A phenylalanine stands out from a helix of the target, a bacterial OmpA family protein, and offers its ring to an incoming partner. Nearby runs the edge of a β-sheet, with backbone groups free to pair with another strand. The binder is a miniprotein of 74 residues.

The target sequence: MTVNGYSDNGGGEGINFPLSVQRATTVADFLAAQGVARDHITARGYGSANPIASNDTPEGRAKNRRVEIVVS

The starting binder: MPNAADDDAALPPEVRRLAFRIAQRLARAARRVPGMGAELRRTPDGNLRLTIFGTDPDIDADLSSLVEHVRANQ

Structure prediction before any mutation:
């Protein structure tokens, strides 16, 4: 399974990348604590890449500040 | 067939069921947090995709509180 962290475009990537990694790690750590072995979890940060909504609106930026969990 | 065959390398069925349960709990809890949202979708492949997002620029504090709340209510 994968845990993907993302940011909006509100900061530079030097801030956005670590934030996106931290988001993915927070969720991955929780999944491990719930009994999903770490060997099954790939956590990645992508910074402001792959926006799913417009960064030009507050609502769009909110949707881009996200964590995606894909269970395969 | 070796132990940990190719289909087993994805996720063992019991682990996959656990992950689905946890994702469903996170989605429900996130929808109750002011300023957070969740979308839970099943893909055509049978995979589960959960997206957790927030209107608060400090989503990280809300995310930490969310996961702690779900842990405490087990």
């Amino acid at each position: 399974m994968t845990v993907n962290g993302y940011s909006d475009n509100g900061g530079g990537e030097g801030i956005n990348f670590p934030l996106s990694v931290q988001r993915a790690t927070t969720v991955a750590d929780f999944l491990a604590a719930q009994g999903v072995a770490r060997d099954h979890i790939t956590a990645r940060g992508y910074g402001s890449a792959n926006p799913i909504a417009s960064n030009d609106t507050p609502e769009g930026r909110a949707k881009n500040r996200r964590v995606e969990i894909v269970v395969s | 067939m070796p132990n940990a065959a190719d289909d087993d390398a994805a996720l063992p069925p019991e682990v996959r069921r656990l992950a689905f349960r946890i994702a469903q709990r996170l989605a429900r809890a996130a929808r109750r947090v002011p300023g957070m949202g969740a979308e839970l979708r099943r893909t055509p492949d049978g995979n589960l995709r959960l997206t957790i997002f927030g209107t608060d620029p400090d989503i990280d504090a809300d995310l930490s509180s969310l996961v702690e709340h779900v842990r405490a209510n087990q």

All structures and outcomes here are computed, with no measurement of affinity behind them. Binder residues are cited by position, and names such as F30, that phenylalanine, always belong to the target. At the outset, the binder's two helices flank F30, while its second strand, around positions 47 to 54, pairs with the target's edge from R65 to V71. Each variant is built on the running best, initially the starting design, and compared with it.

The first variant changes D to E at position 60, a loop site that forms a salt bridge with R23. The prediction is essentially unchanged. Glutamate keeps the bridge and also reaches L19 and Q22, but the extra reach brings no evident benefit.

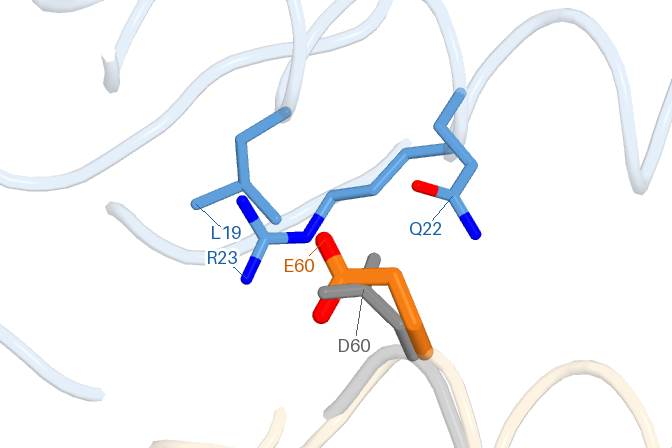
D to E at position 60 beside target L19, Q22 and R23, with the old side chain gray, the new one orange and target residues blue. Throughout, dashed lines are the polar contacts of just the one model drawn; some don't hold up in repeat predictions, and the text doesn't count them.

The next pairs L to A at position 26, which rests against F30, with L to Y at position 48, whose backbone hydrogen-bonds to V71. It underperforms badly in silico. The backbone bond survives, but alanine only grazes F30, and positions 20 and 49 lose hold of V71 and V70. Thinner cover on the ring, a bulky tyrosine disturbing the strand, or both could be responsible.

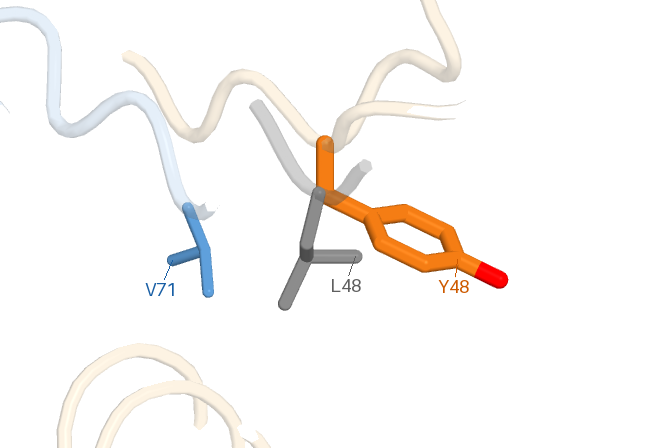
L to Y at position 48, with target V71.

Another variant combines I to V at position 59, which lies against R23 and R65, with R to A at position 71, a neighbor of F30. Predicted binding holds steady. Valine nearly loses both arginines, while alanine still meets the ring, suggesting that neither long side chain is essential.

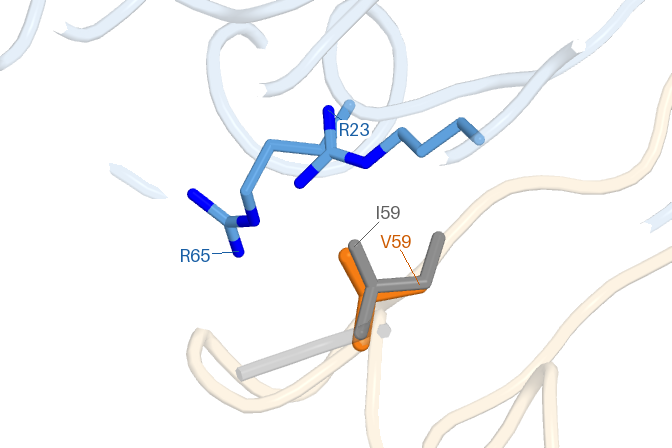
I to V at position 59, with target R23 and R65.

F to R at position 53 replaces a ring lying on K63 and R66, and V to A at position 67 shortens a contact with F30. This variant is expected to be a weaker binder. The new arginine touches K63 but not R66, and the alanine still reaches F30. A positive charge among basic residues is plausibly unwelcome, though the smaller helix residue may share the blame.

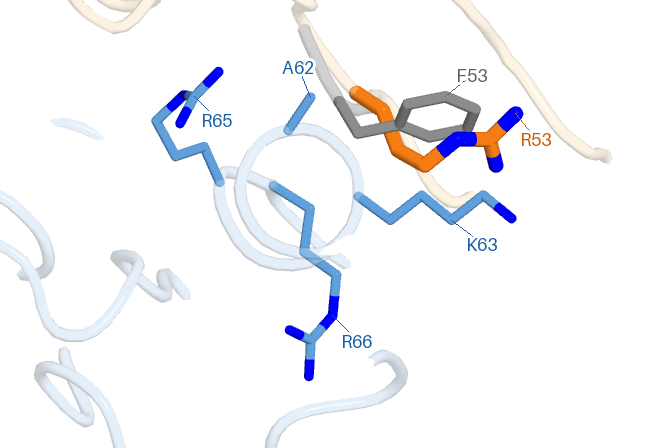
F to R at position 53, with target A62, K63, R65 and R66.

D to P at position 60 removes the acid that pairs with R23. The variant comes out about level. Proline settles against L19 and Q22 instead, so the salt bridge appears dispensable, as exposed ion pairs competing with water often are.

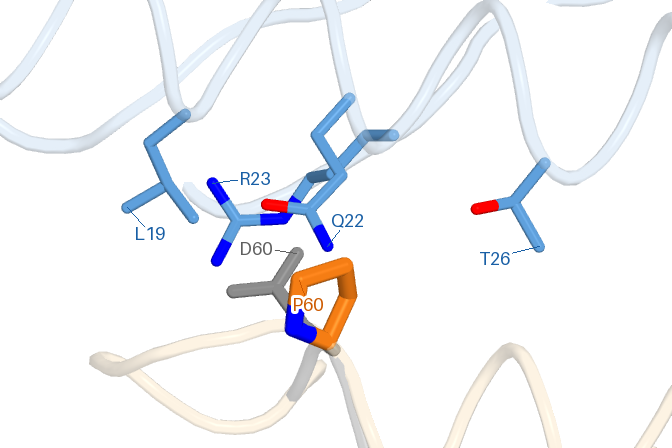
D to P at position 60, with target L19, Q22, R23 and T26.

On the strand, L to E at position 50 alters a residue that both touches I69 and bonds to its backbone, while F to Y at position 53 modifies the ring on K63 and R66. The modelled interface is about as good as before. Both new residues keep those contacts. Backbone pairing can accommodate varied side chains, and tyrosine preserves an aromatic face for the basic pair.

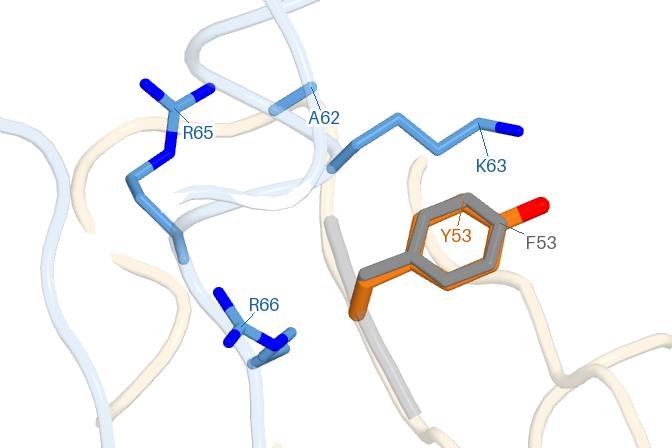
F to Y at position 53, with target A62, K63, R65 and R66.

A to P at position 61 changes a loop residue with no lasting hold on the target. This variant outperforms the starting design in silico and becomes the running best. The loop rearranges: the proline gains a backbone hydrogen bond with R23, position 57 meets R65, and position 62 engages Q22 and T26. Some older contacts go, including the salt bridge from position 60. Proline restricts backbone rotation and may favor a loop shape that fits better.

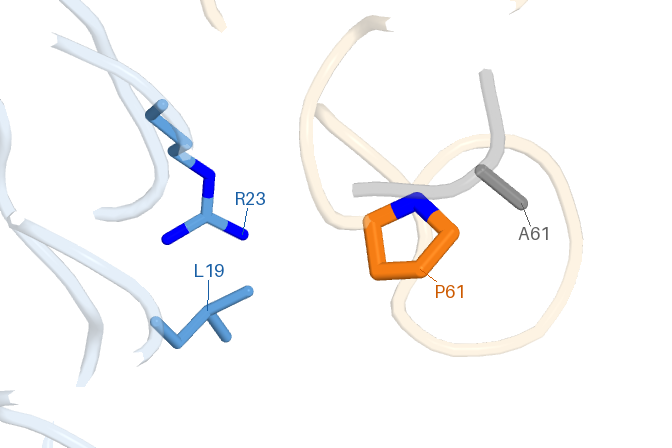
A to P at position 61, with target L19 and R23 and the old binder overlaid on the new pose.

With that proline carried forward, D to P at position 7, which makes no regular contact, accompanies I to T at position 22, nestled among F30, L31 and Q34. The prediction hardly moves. Threonine keeps the same neighbors, and the new proline bonds through its backbone to M1 and touches H40, I41 and T42. Either both mutations matter little or their effects cancel.

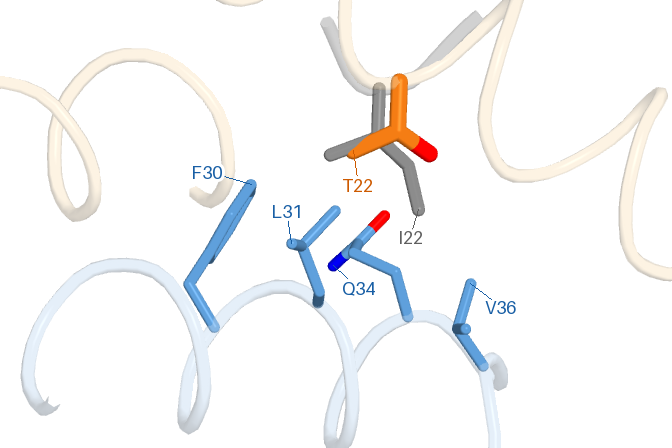
I to T at position 22, with target F30, L31, Q34 and V36.

Q to E at position 74 alters the binder's last residue, which only brushes Q34. Expected binding stays much the same. Glutamate hydrogen-bonds to Q34, but a bond at a presumably mobile chain end may be worth little.

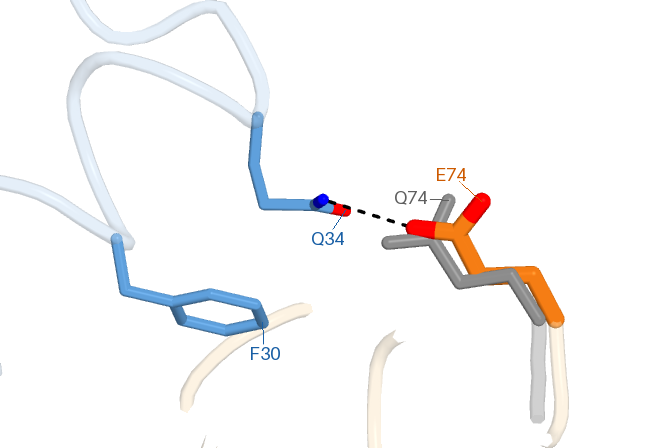
Q to E at position 74, with target F30 and Q34.

In the first helix, A to D at position 19 replaces a methyl group tucked against M1 and V71. The modelled interface deteriorates. Aspartate keeps M1 but loses V71, positions 12 and 15 leave H40, and position 16 gives up its bond to S72. A carboxylate is costly to strip of water, and it probably pushes the helix off this nonpolar patch.

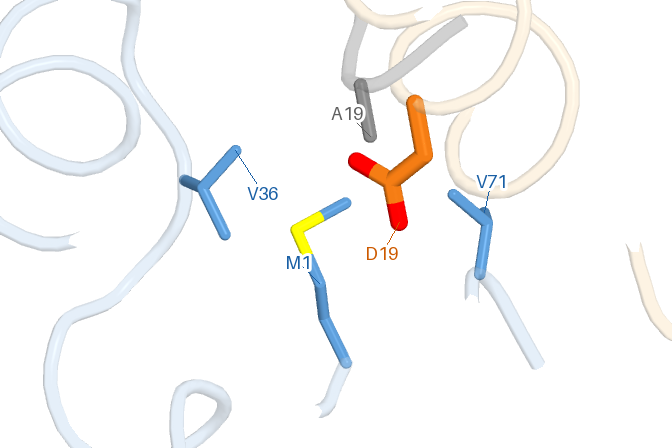
A to D at position 19, with target M1, V36 and V71.

T to S at position 51 removes a methyl from a strand residue touching R66 and E68. The variant neither gains nor loses appreciably in the prediction. Serine just skims V67 and E68, so the original side-chain contacts seem to contribute little.

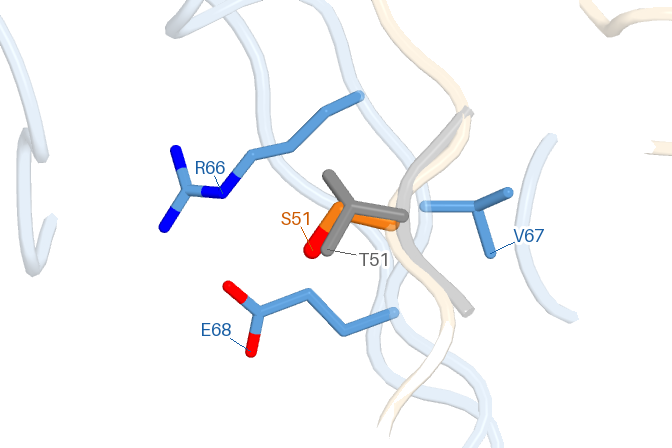
T to S at position 51, with target R66, V67 and E68.

Next door, I to V at position 52 trims a residue that meets V67 through both side chain and backbone. Predicted binding is comparable. The side-chain contact disappears but the backbone bond remains, and valine, also β-branched, suits a strand well.

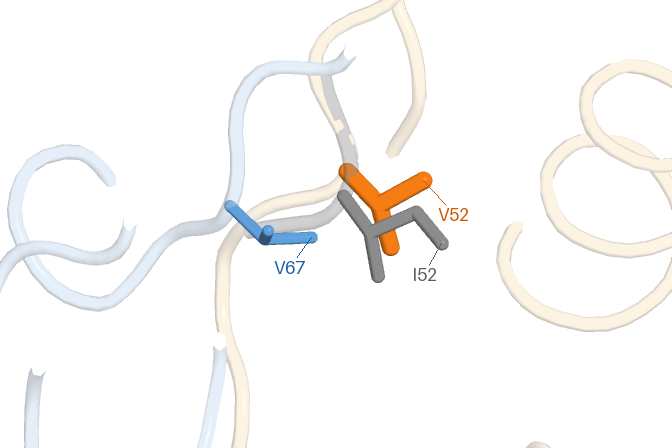
I to V at position 52, with target V67.

R to A at position 16, which hydrogen-bonds to the backbone of S72, is combined with V to N at position 70, which leans on F30. The variant is predicted to bind more weakly. Alanine loses the bond and merely brushes V71, while asparagine sets a polar amide against the ring. Either mutation could account for the decline.

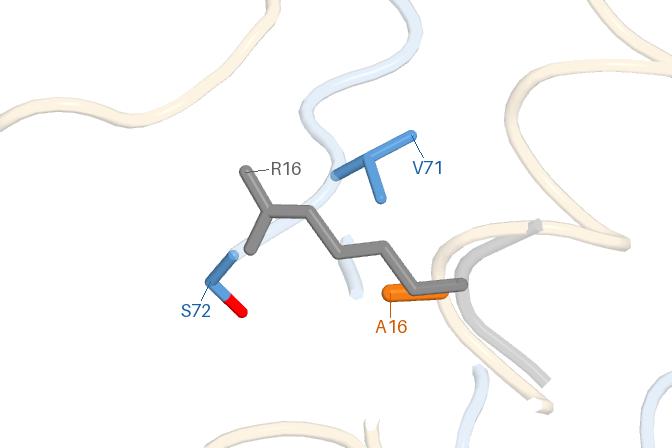
R to A at position 16, with target V71 and S72.

N to S at position 47 shortens the residue touching S72 at one end of the paired strand. The result is a near tie in silico. Serine makes only glancing contact with V70, V71 and S72, which suggests that a close fit is unnecessary here.

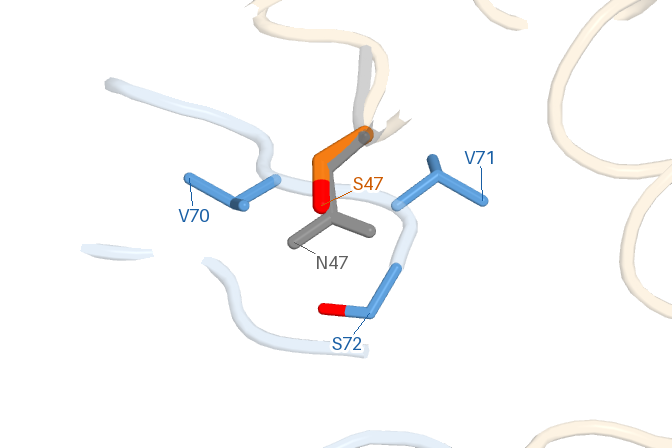
N to S at position 47, with target V70, V71 and S72.

A to P at position 4 comes with D to P at position 60, and neither old residue holds the target in the running best. The variant comes out ahead in the prediction and becomes the new running best, so both prolines are kept. Position 4 stays clear of the target, and position 60 only grazes R23 and R65. Backbone bonds form from position 54 to K63 and from position 56 to R65, but these also appeared in variants that gained nothing. Stiffening is a plausible cause, though neither mutation can be credited alone: proline at position 60 made no difference earlier, before its neighbor was also proline.

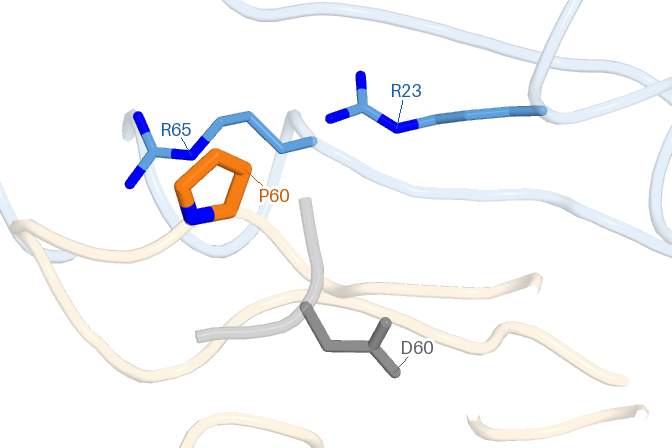
D to P at position 60, with target R23 and R65 and the old binder overlaid on the new pose.

A to P at position 10 changes another loop residue that stands apart from the target. The computed outcome is little different. This proline also makes no lasting contact, and although position 71 now touches F30, restraining the chain here seems to add nothing.

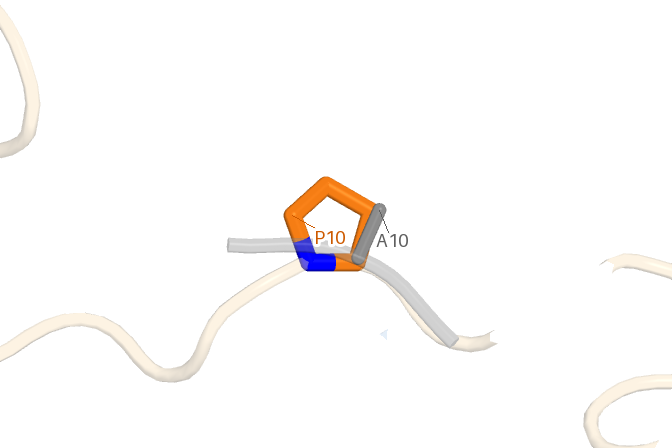
A to P at position 10, with no target residue near enough to be drawn.

N to R at position 47, beside S72, is paired with L to F at position 63, which sits against R23 and V67. This variant falls behind in the prediction. Arginine adds V70 and phenylalanine adds R66, yet positions 51 and 52 lose side-chain contacts and position 54 loses its backbone bond to A62. Added bulk at either site may unsettle the strand.

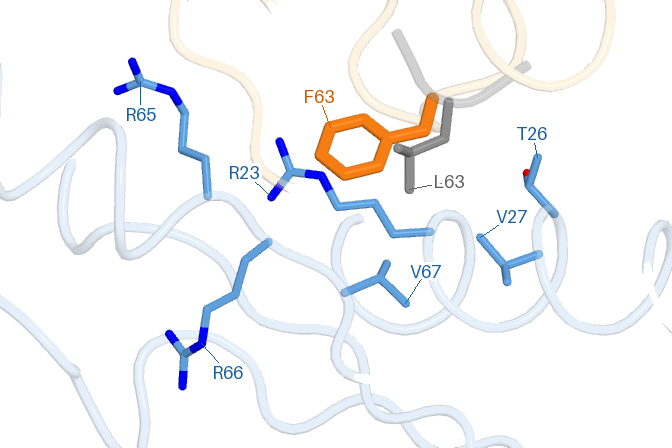
L to F at position 63, with target R23, T26, V27, R65, R66 and V67.

G to E at position 54 adds a side chain where the binder's backbone bonds to A62, K63 and R65. The variant is expected to be a much weaker binder. Glutamate forms salt bridges with R23 and R65, but the backbone bonds to R65 from positions 54 and 56 vanish, as do the contacts of position 22 with F30 and the position 52 side chain with V67. Glycine probably permits a close approach or backbone shape that charge pairing cannot replace.

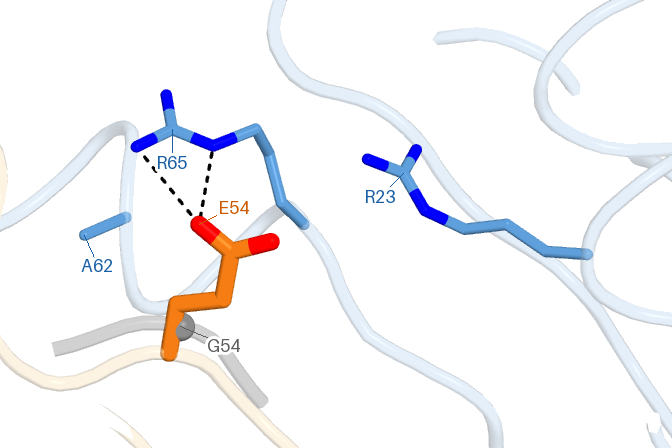
G to E at position 54, with target R23, A62 and R65.

The best design overall carries A to P at position 4, D to P at position 60 and A to P at position 61. It has a confidently modelled interface and is predicted to bind more tightly than the starting design.

Its sequence: MPNPADDDAALPPEVRRLAFRIAQRLARAARRVPGMGAELRRTPDGNLRLTIFGTDPDIPPDLSSLVEHVRANQ

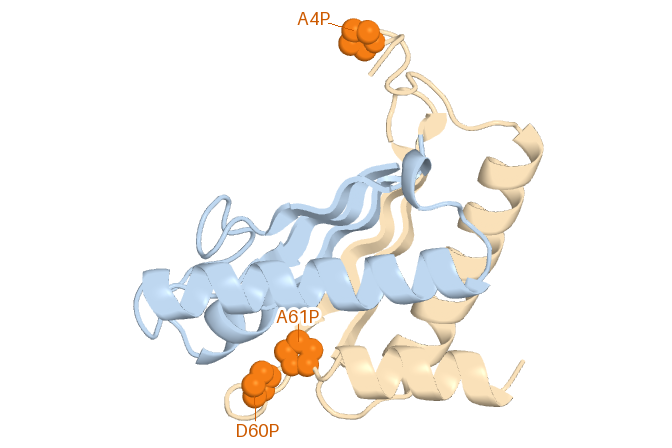
The final complex, with the target pale blue, the binder pale orange and side chains that differ from the start shown as orange spheres.

For this target, the predictions favor a strand paired backbone to backbone through binder positions 48, 50, 52 and 54, ending in glycine against A62, K63 and R65. Smaller side chains are tolerated at positions 47, 51 and 52. The helices are best served by alanine at position 19, against M1 and V71, and by nonpolar cover for F30 from positions 26, 67 and 70. Paired mutations give tentative support to that cover, as they do to arginine at position 16, leucine at 48 and 63, and an aromatic ring at 53.

After the strand, the predictions favor proline at position 61, with further prolines at 4 and 60 helping as a pair. They argue against an acid at position 19 or 54 and, less certainly, against a positive charge at 53 or extra bulk at 47, 48 or 63. Salt bridges to R23 appear to offer little, and are a poor trade for backbone pairing.